The target was an XRE family transcriptional regulator from Burkholderiales, possibly a single domain of it: MRHSYEFISTAATDAAKRLGERIRTARKARQLTLTQLEHQCRIHRATLGRLEKGDPNVTFAVILSVLEALGELSELELILSRPEVPKHKRETPAIELDTDF

The starting binder was a 72-residue minibinder: SEEERERRRAERIELLQELAAIAAVSIARYRRRIAAASGDGDGAEDDVRDLRALIRIHRRLLDRIRALRAES

Computed backbone of the complex, before any changes:
Amino acid sequence: MRHSYEFISTAATDAAKRLGERIRTARKARQLTLTQLEHQCRIHRATLGRLEKGDPNVTFAVILSVLEALGELSELELILSRPEVPKHKRETPAIELDTDF
Amino acid sequence: SEEERERRRAERIELLQELAAIAAVSIARYRRRIAAASGDGDGAEDDVRDLRALIRIHRRLLDRIRALRAES
Repeated sequence: MRHSYEFISTAATDAAKRLGERIRTARKARQLTLTQLEHQCRIHRATLGRLEKGDPNVTFAVILSVLEALGELSELELILSRPEVPKHKRETPAIELDTDF
Repeated sequence: SEEERERRRAERIELLQELAAIAAVSIARYRRRIAAASGDGDGAEDDVRDLRALIRIHRRLLDRIRALRAES
């Protein structure tokens, strides 16, 4: 019986909840509503709400985009932009998924 | 001040650990999608590219966590 989406580990579920709380705290510290954040990162506010509640099905690309928009990506700049080519500059959005042409 | 530095370091490690756990789930999801589409999948090359990027990011997250712990 165990669950439905049981292939998501408890550790990952706990991590998603903690990350969601961190994102909500960061957004509120900047005095942004979900609607304002939606406009900054181009992610629907319903998805942002799910992210803040720790929905483990939110994609990693959404997570990174939101962290970038909130300025919480400083620890990740060495990891993600390892080079010299930020994702906005590359035009090859490995994580961004920037268009659905 | 030193207590503040240790607290900030611990918070950074926690963030990186959260991201690493989620990246691992994302990697597993891409692997399942690629396996389910093996034979053709018109999005398979995109999924493989995204999987490679996630594996690289996951490795760097783990390396960064290790480096931060070694600073203690």

The site was a hydrophobic patch formed by the target's L19, F60, I63, L67, L76 and I79, with R18, R22 and E75 at its rim. The binder laid two helices across it, the first presenting L19, I22 and A23 and the second L54, I57 and L61. All structures and binding outcomes described here were computed, not measured. Each candidate was made from the baseline, the best design up to that point, and compared with it.

The first candidate carried E11->W/R29->Y, both in the binder's first helix. E11 had grazed the target's R22, and R29 had donated a hydrogen bond to the backbone of the target's P56. The pair scored far below the baseline, and the binder could no longer be placed with confidence. Lost polar contacts or added aromatic bulk may have been responsible, but the two swaps could not be judged separately.

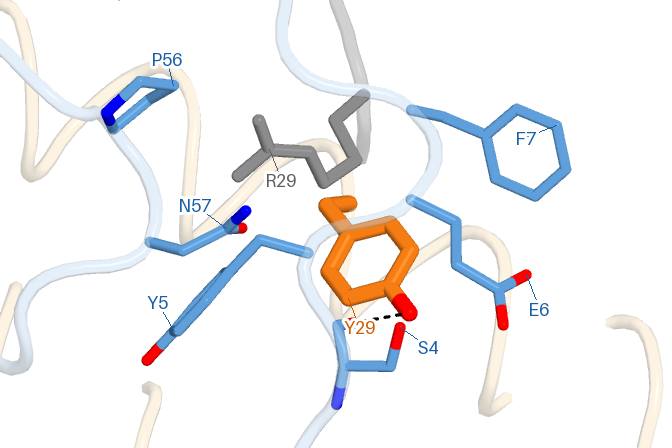
R29->Y near the target's Y5, P56 and N57, with the old side chain in gray, the new one in orange and target residues in blue. Only one of the repeated predictions is pictured each time, with dashes for its possible hydrogen bonds; only those that persist from model to model count as bonds in the text.

R12->M changed a first-helix arginine that lay against the target's E75 and formed a salt bridge with it. The candidate underperformed in silico. Methionine only brushed the target's E72, and an uncharged side chain probably had little to offer the acidic rim in this pose.

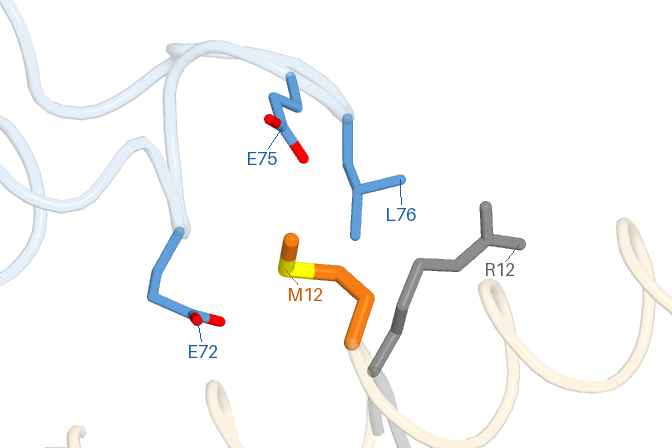
R12->M beside the target's E72, E75 and L76.

S38->P/D50->I combined a loop serine that had no lasting target contact with a second-helix aspartate that just reached the target's L97. Predicted binding was far worse, with no reliable model of the complex. Proline may have strained the loop between the helices, although the contacts did not reveal which swap was at fault.

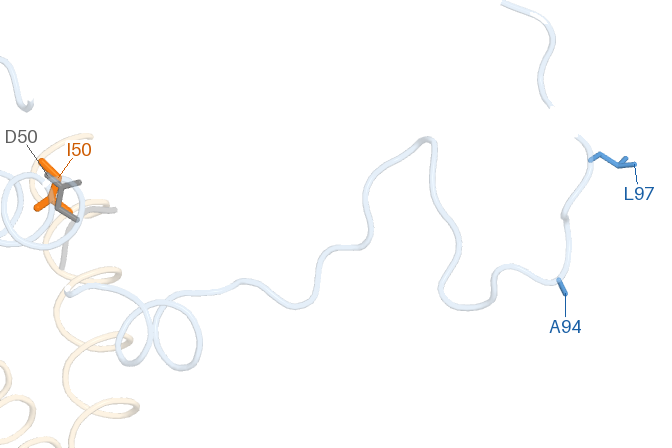
D50->I near the target's A94 and L97.

E71->M replaced the binder's penultimate residue, which made no regular contact with the target. This candidate scored far below the baseline and had no dependable placement. The contacts offered no explanation.

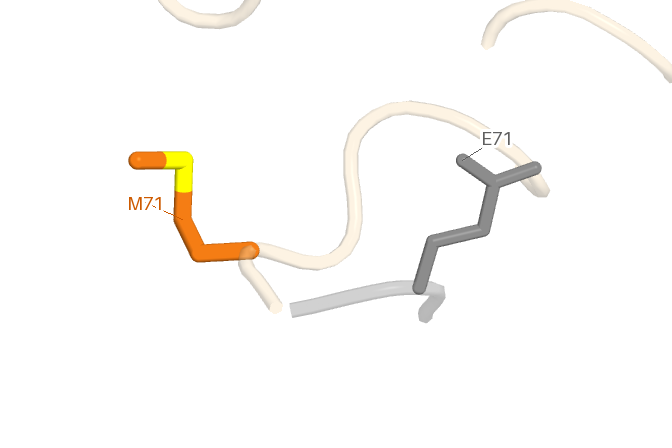
E71->M laid onto the earlier design's pose, with no target residue close enough to be drawn.

In the second helix, L61->Y enlarged a leucine that rested on the target's I79. The modelled interface deteriorated sharply, leaving the binder's position uncertain. A rigid ring with a polar tip was probably hard to fit into this hydrophobic seam.

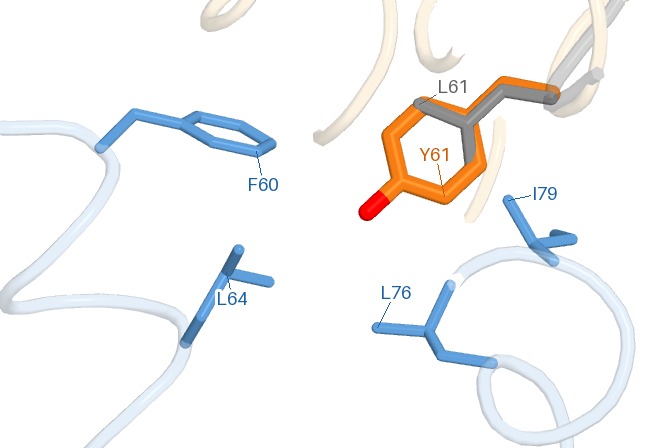
L61->Y laid onto the earlier design's pose, among the target's F60, L64, L76 and I79.

S26->Q/A67->E altered a first-helix serine in slight contact with the target's F60 and a second-helix alanine that lay clear of the target. The pair outperformed the baseline in silico and replaced it. Q26 formed hydrogen bonds to the backbone of the target's V58 and F60, while E67 found no partner. The binder moved, and its I22 lost contact with the target's I63. Glutamine's longer reach to exposed backbone was a plausible source of the gain, but neither swap was tested alone.

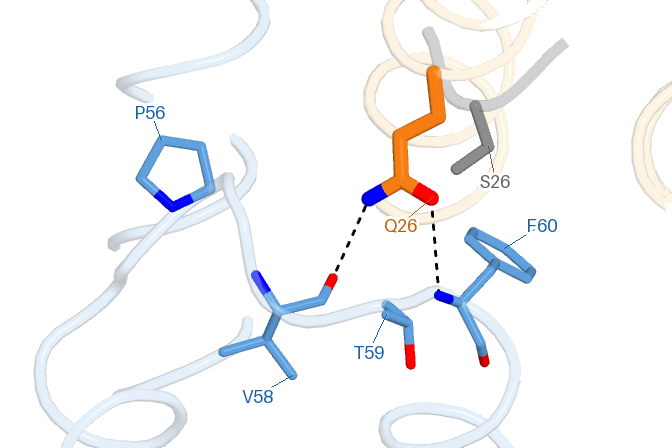
S26->Q beside the target's P56, V58, T59 and F60.

E14->F put an aromatic ring in place of a first-helix glutamate that skimmed the target's R18 and R22. The candidate was predicted to bind worse. F14 settled against the target's R18 and the repositioned binder brought I57 onto the target's L64, but Q26 lost its hydrogen bond to the target's F60 backbone. The added packing apparently did not repay that loss and the removal of a negative charge beside the arginines.

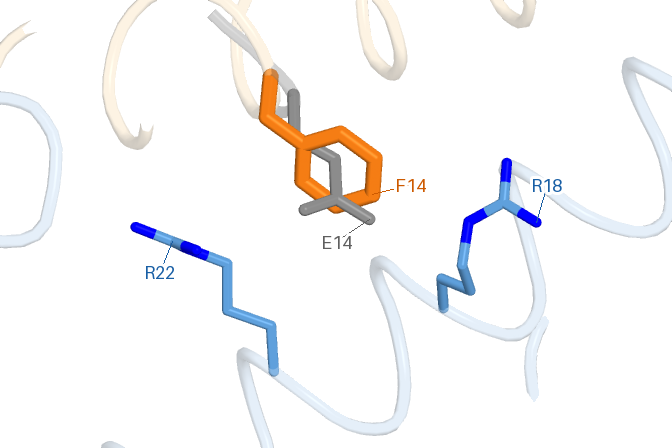
E14->F next to the target's R18 and R22.

A23->F enlarged the first-helix alanine that sat directly on the target's F60. It scored far below the baseline, and no trustworthy complex emerged. The methyl group probably filled what little room there was, so that a phenyl ring would have held the helix away.

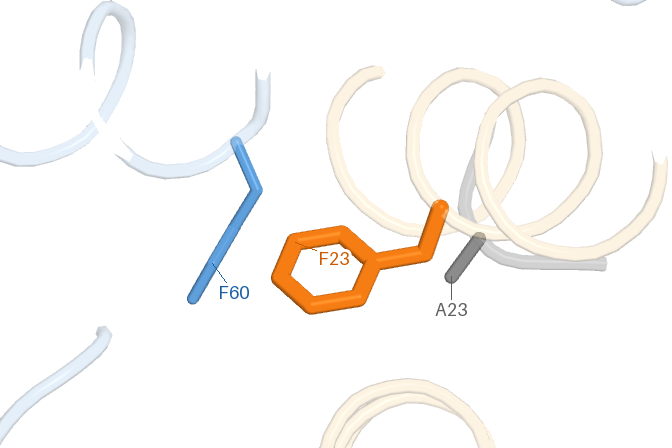
A23->F facing the target's F60.

E18->D shortened a first-helix glutamate that lay against the target's A15 and R18 and formed a salt bridge with its R22. The modelled interface improved, and the candidate became the baseline. D18 kept the same packing partners but, with the binder reseated, paired its charge with the target's R18. The shorter acid may have suited the spacing better, and it had less flexibility to give up on binding.

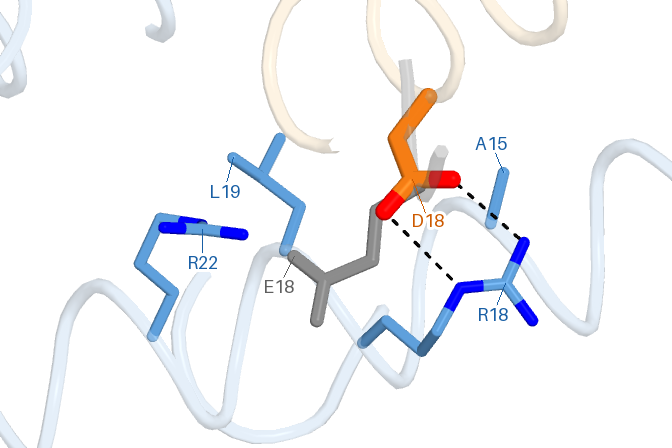
E18->D among the target's A15, R18, L19 and R22.

G41->S/I55->L involved a loop residue and a second-helix residue, neither in sustained contact with the target. The candidate scored level with the baseline and was not kept. The binder's placement changed, but both new residues stayed out of the interface, as might be expected of such modest swaps.

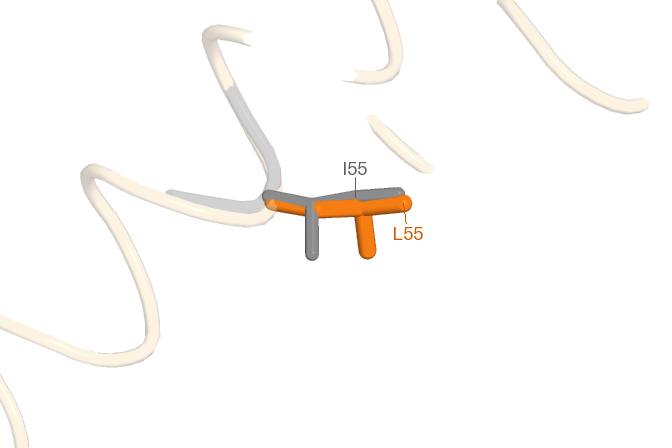
I55->L with the old binder laid onto the new pose and no target residue near enough to be drawn.

A23->Y returned to the alanine resting on the target's F60. The candidate underperformed badly in silico, with no credible docking arrangement. Tyrosine and phenylalanine had now given the same result, suggesting that the obstacle was the size of the ring, with or without a hydroxyl.

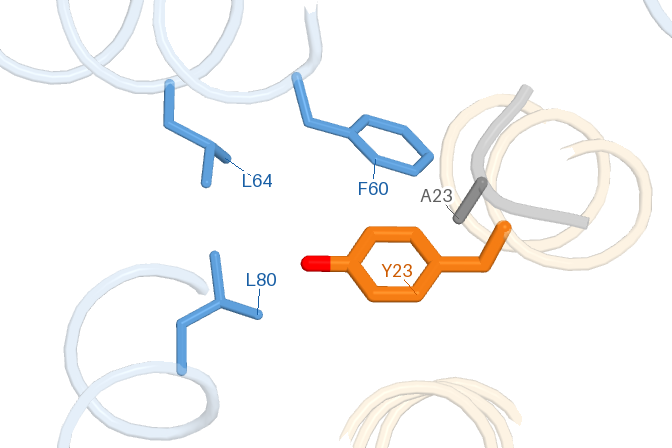
A23->Y near the target's F60, L64 and L80.

L62->K introduced a charge at a second-helix position that had no persistent target contact. Predicted binding was essentially unchanged, and the baseline stood. Although the binder moved, the lysine gained no steady partner, so the position probably lay outside the binding face.

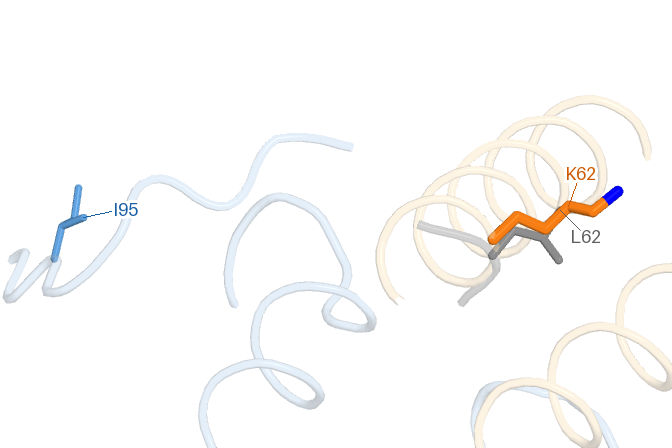
L62->K with the target's I95 nearby.

V25->Y enlarged a first-helix valine that touched the target's A12. The candidate scored above the baseline and took its place. Y25 nestled among the target's Y5, I8, S9, A12, P56 and N57 and formed a hydrogen bond with N57. In the adjusted pose, the binder's R32 also came to rest on the target's Y5. Unlike position 23, this position apparently faced unfilled space, where a ring could bury surface between the target's N-terminal helix and a neighboring loop while keeping a polar partner.

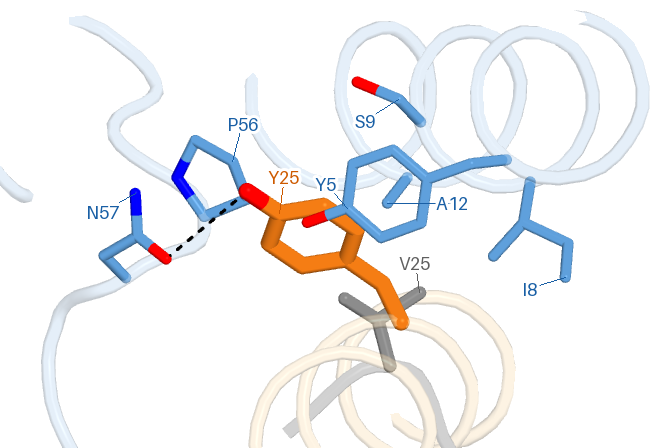
V25->Y among the target's Y5, I8, S9, A12, P56 and N57.

R12->M was tried again, now that the binder's R12 formed its salt bridge with the target's E77. This time the candidate scored about the same as the baseline, which was retained. The binder shifted, and M12 made only glancing contact with the target's E72 and E75. The value of the arginine therefore seemed to depend on the pose and on the rest of the interface.

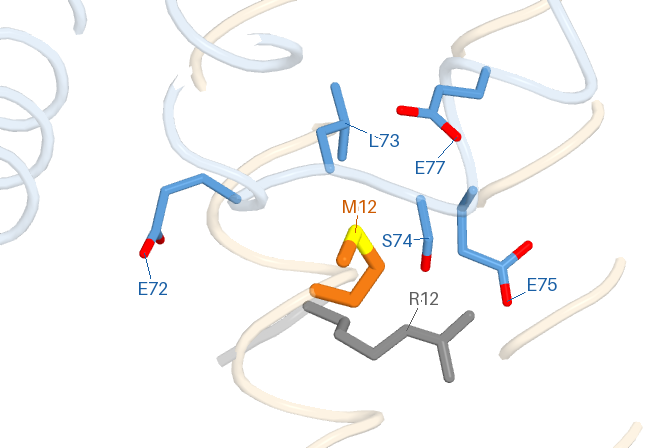
R12->M near the target's E72, E75 and E77.

D63->R reversed the charge of a second-helix residue that did not engage the target. The modelled interface neither improved nor deteriorated appreciably, and the swap was dropped. R63 found no partner of its own. As the binder moved, its R60 gained a hydrogen bond to the target's S81 backbone, while Y25 left the target's S9 and R32 left its Y5. These changes may have offset one another.

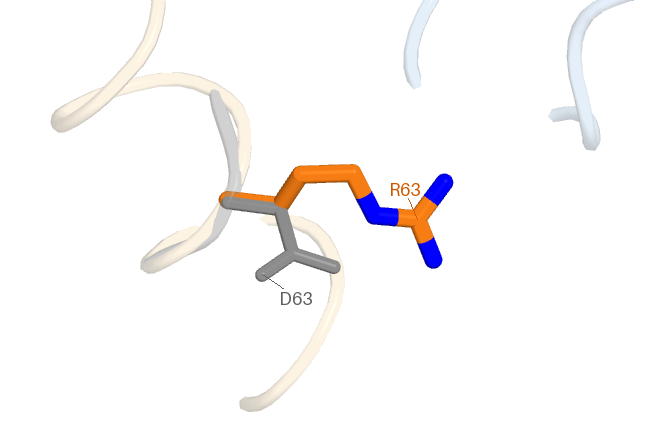
D63->R with the old binder laid onto the new pose and no target residue within drawing range.

R60->S shortened a second-helix arginine that by then only brushed the target's I79, L80, E84 and D100. The candidate was predicted to bind about as well as the baseline and was not adopted. Serine lay against the target's I79 and formed a hydrogen bond with its R82, probably an even exchange for the arginine's loose contacts.

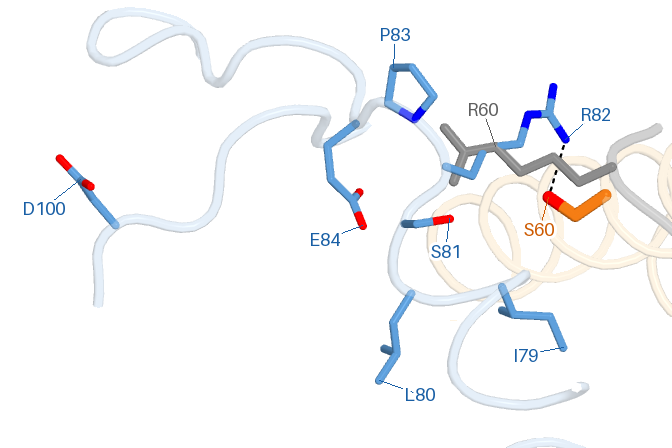
R60->S near the target's I79, L80, R82, E84 and D100.

R8->M/D50->V removed a charge from each helix, at positions then lacking steady target contacts. The pair performed on a par with the baseline in silico and was set aside. M8 stayed clear of the target, V50 grazed the target's F101, and the binder's R32 lost contact with the target's Y5. A branched hydrophobic residue was thus tolerated at position 50 here, which cast some suspicion on the proline in S38->P/D50->I, although the baselines differed.

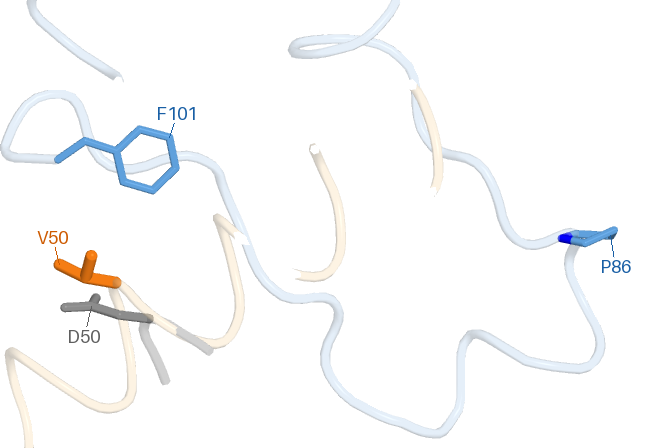
D50->V near the target's P86 and F101.

E11->S/R12->M changed adjacent first-helix residues. The backbone of E11 formed a hydrogen bond with the target's R22, and R12 formed a salt bridge with its E77. The candidate scored much like the baseline and did not replace it. S11 kept the backbone bond and added a side-chain hydrogen bond to the target's R22, while M12 lay against its E75. Neither charge appeared essential in this setting.

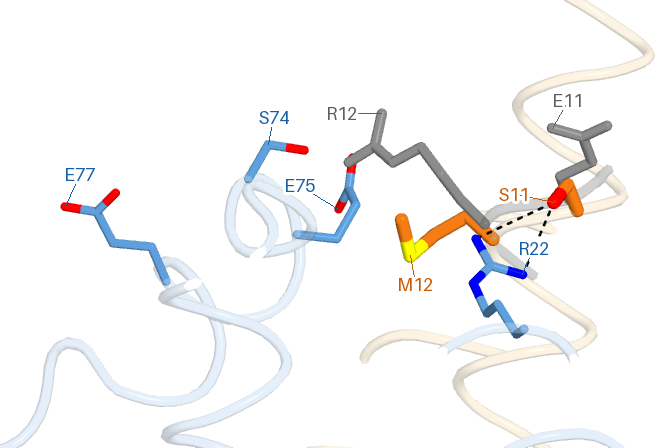
E11->S/R12->M near the target's R22, S74, E75 and E77.

The best design overall carried E18->D/V25->Y/S26->Q/A67->E. It was predicted to bind far better than the starting binder, with a confidently modelled interface, and its sequence was: SEEERERRRAERIELLQDLAAIAAYQIARYRRRIAAASGDGDGAEDDVRDLRALIRIHRRLLDRIRELRAES

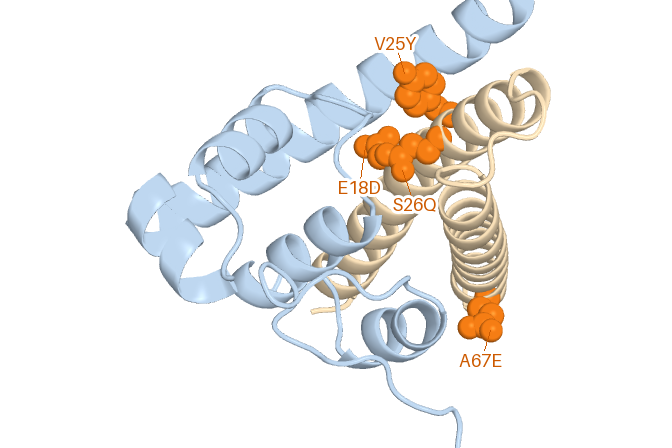
The final complex, with the target in pale blue, the binder in pale orange and the side chains that differ from the start as orange spheres.

The predictions favored a close-fitting hydrophobic center around the target's F60, which in the final model was surrounded by the binder's L19, I22, A23, L54, I57 and L61. They favored a small side chain at binder position 23 and leucine over tyrosine at 61. Aromatic bulk was rewarded at position 25, where tyrosine filled the space between the target's Y5, A12 and P56 and bonded to its N57.

Around that center, the models preferred polar side chains of suitable reach. These were a short acid at binder position 18 for the target's R18 and, less certainly because it arrived with E67, glutamine at 26, which finally bonded to the backbone of the target's P56 and V58. The binder's R12, R29 and R64 supplied further polar contacts, though R12 had become replaceable. The swaps to avoid, by these predictions, were aromatic rings at binder positions 14, 23 and 61, the pairs E11->W/R29->Y and S38->P/D50->I, and, for reasons the contacts did not show, E71->M.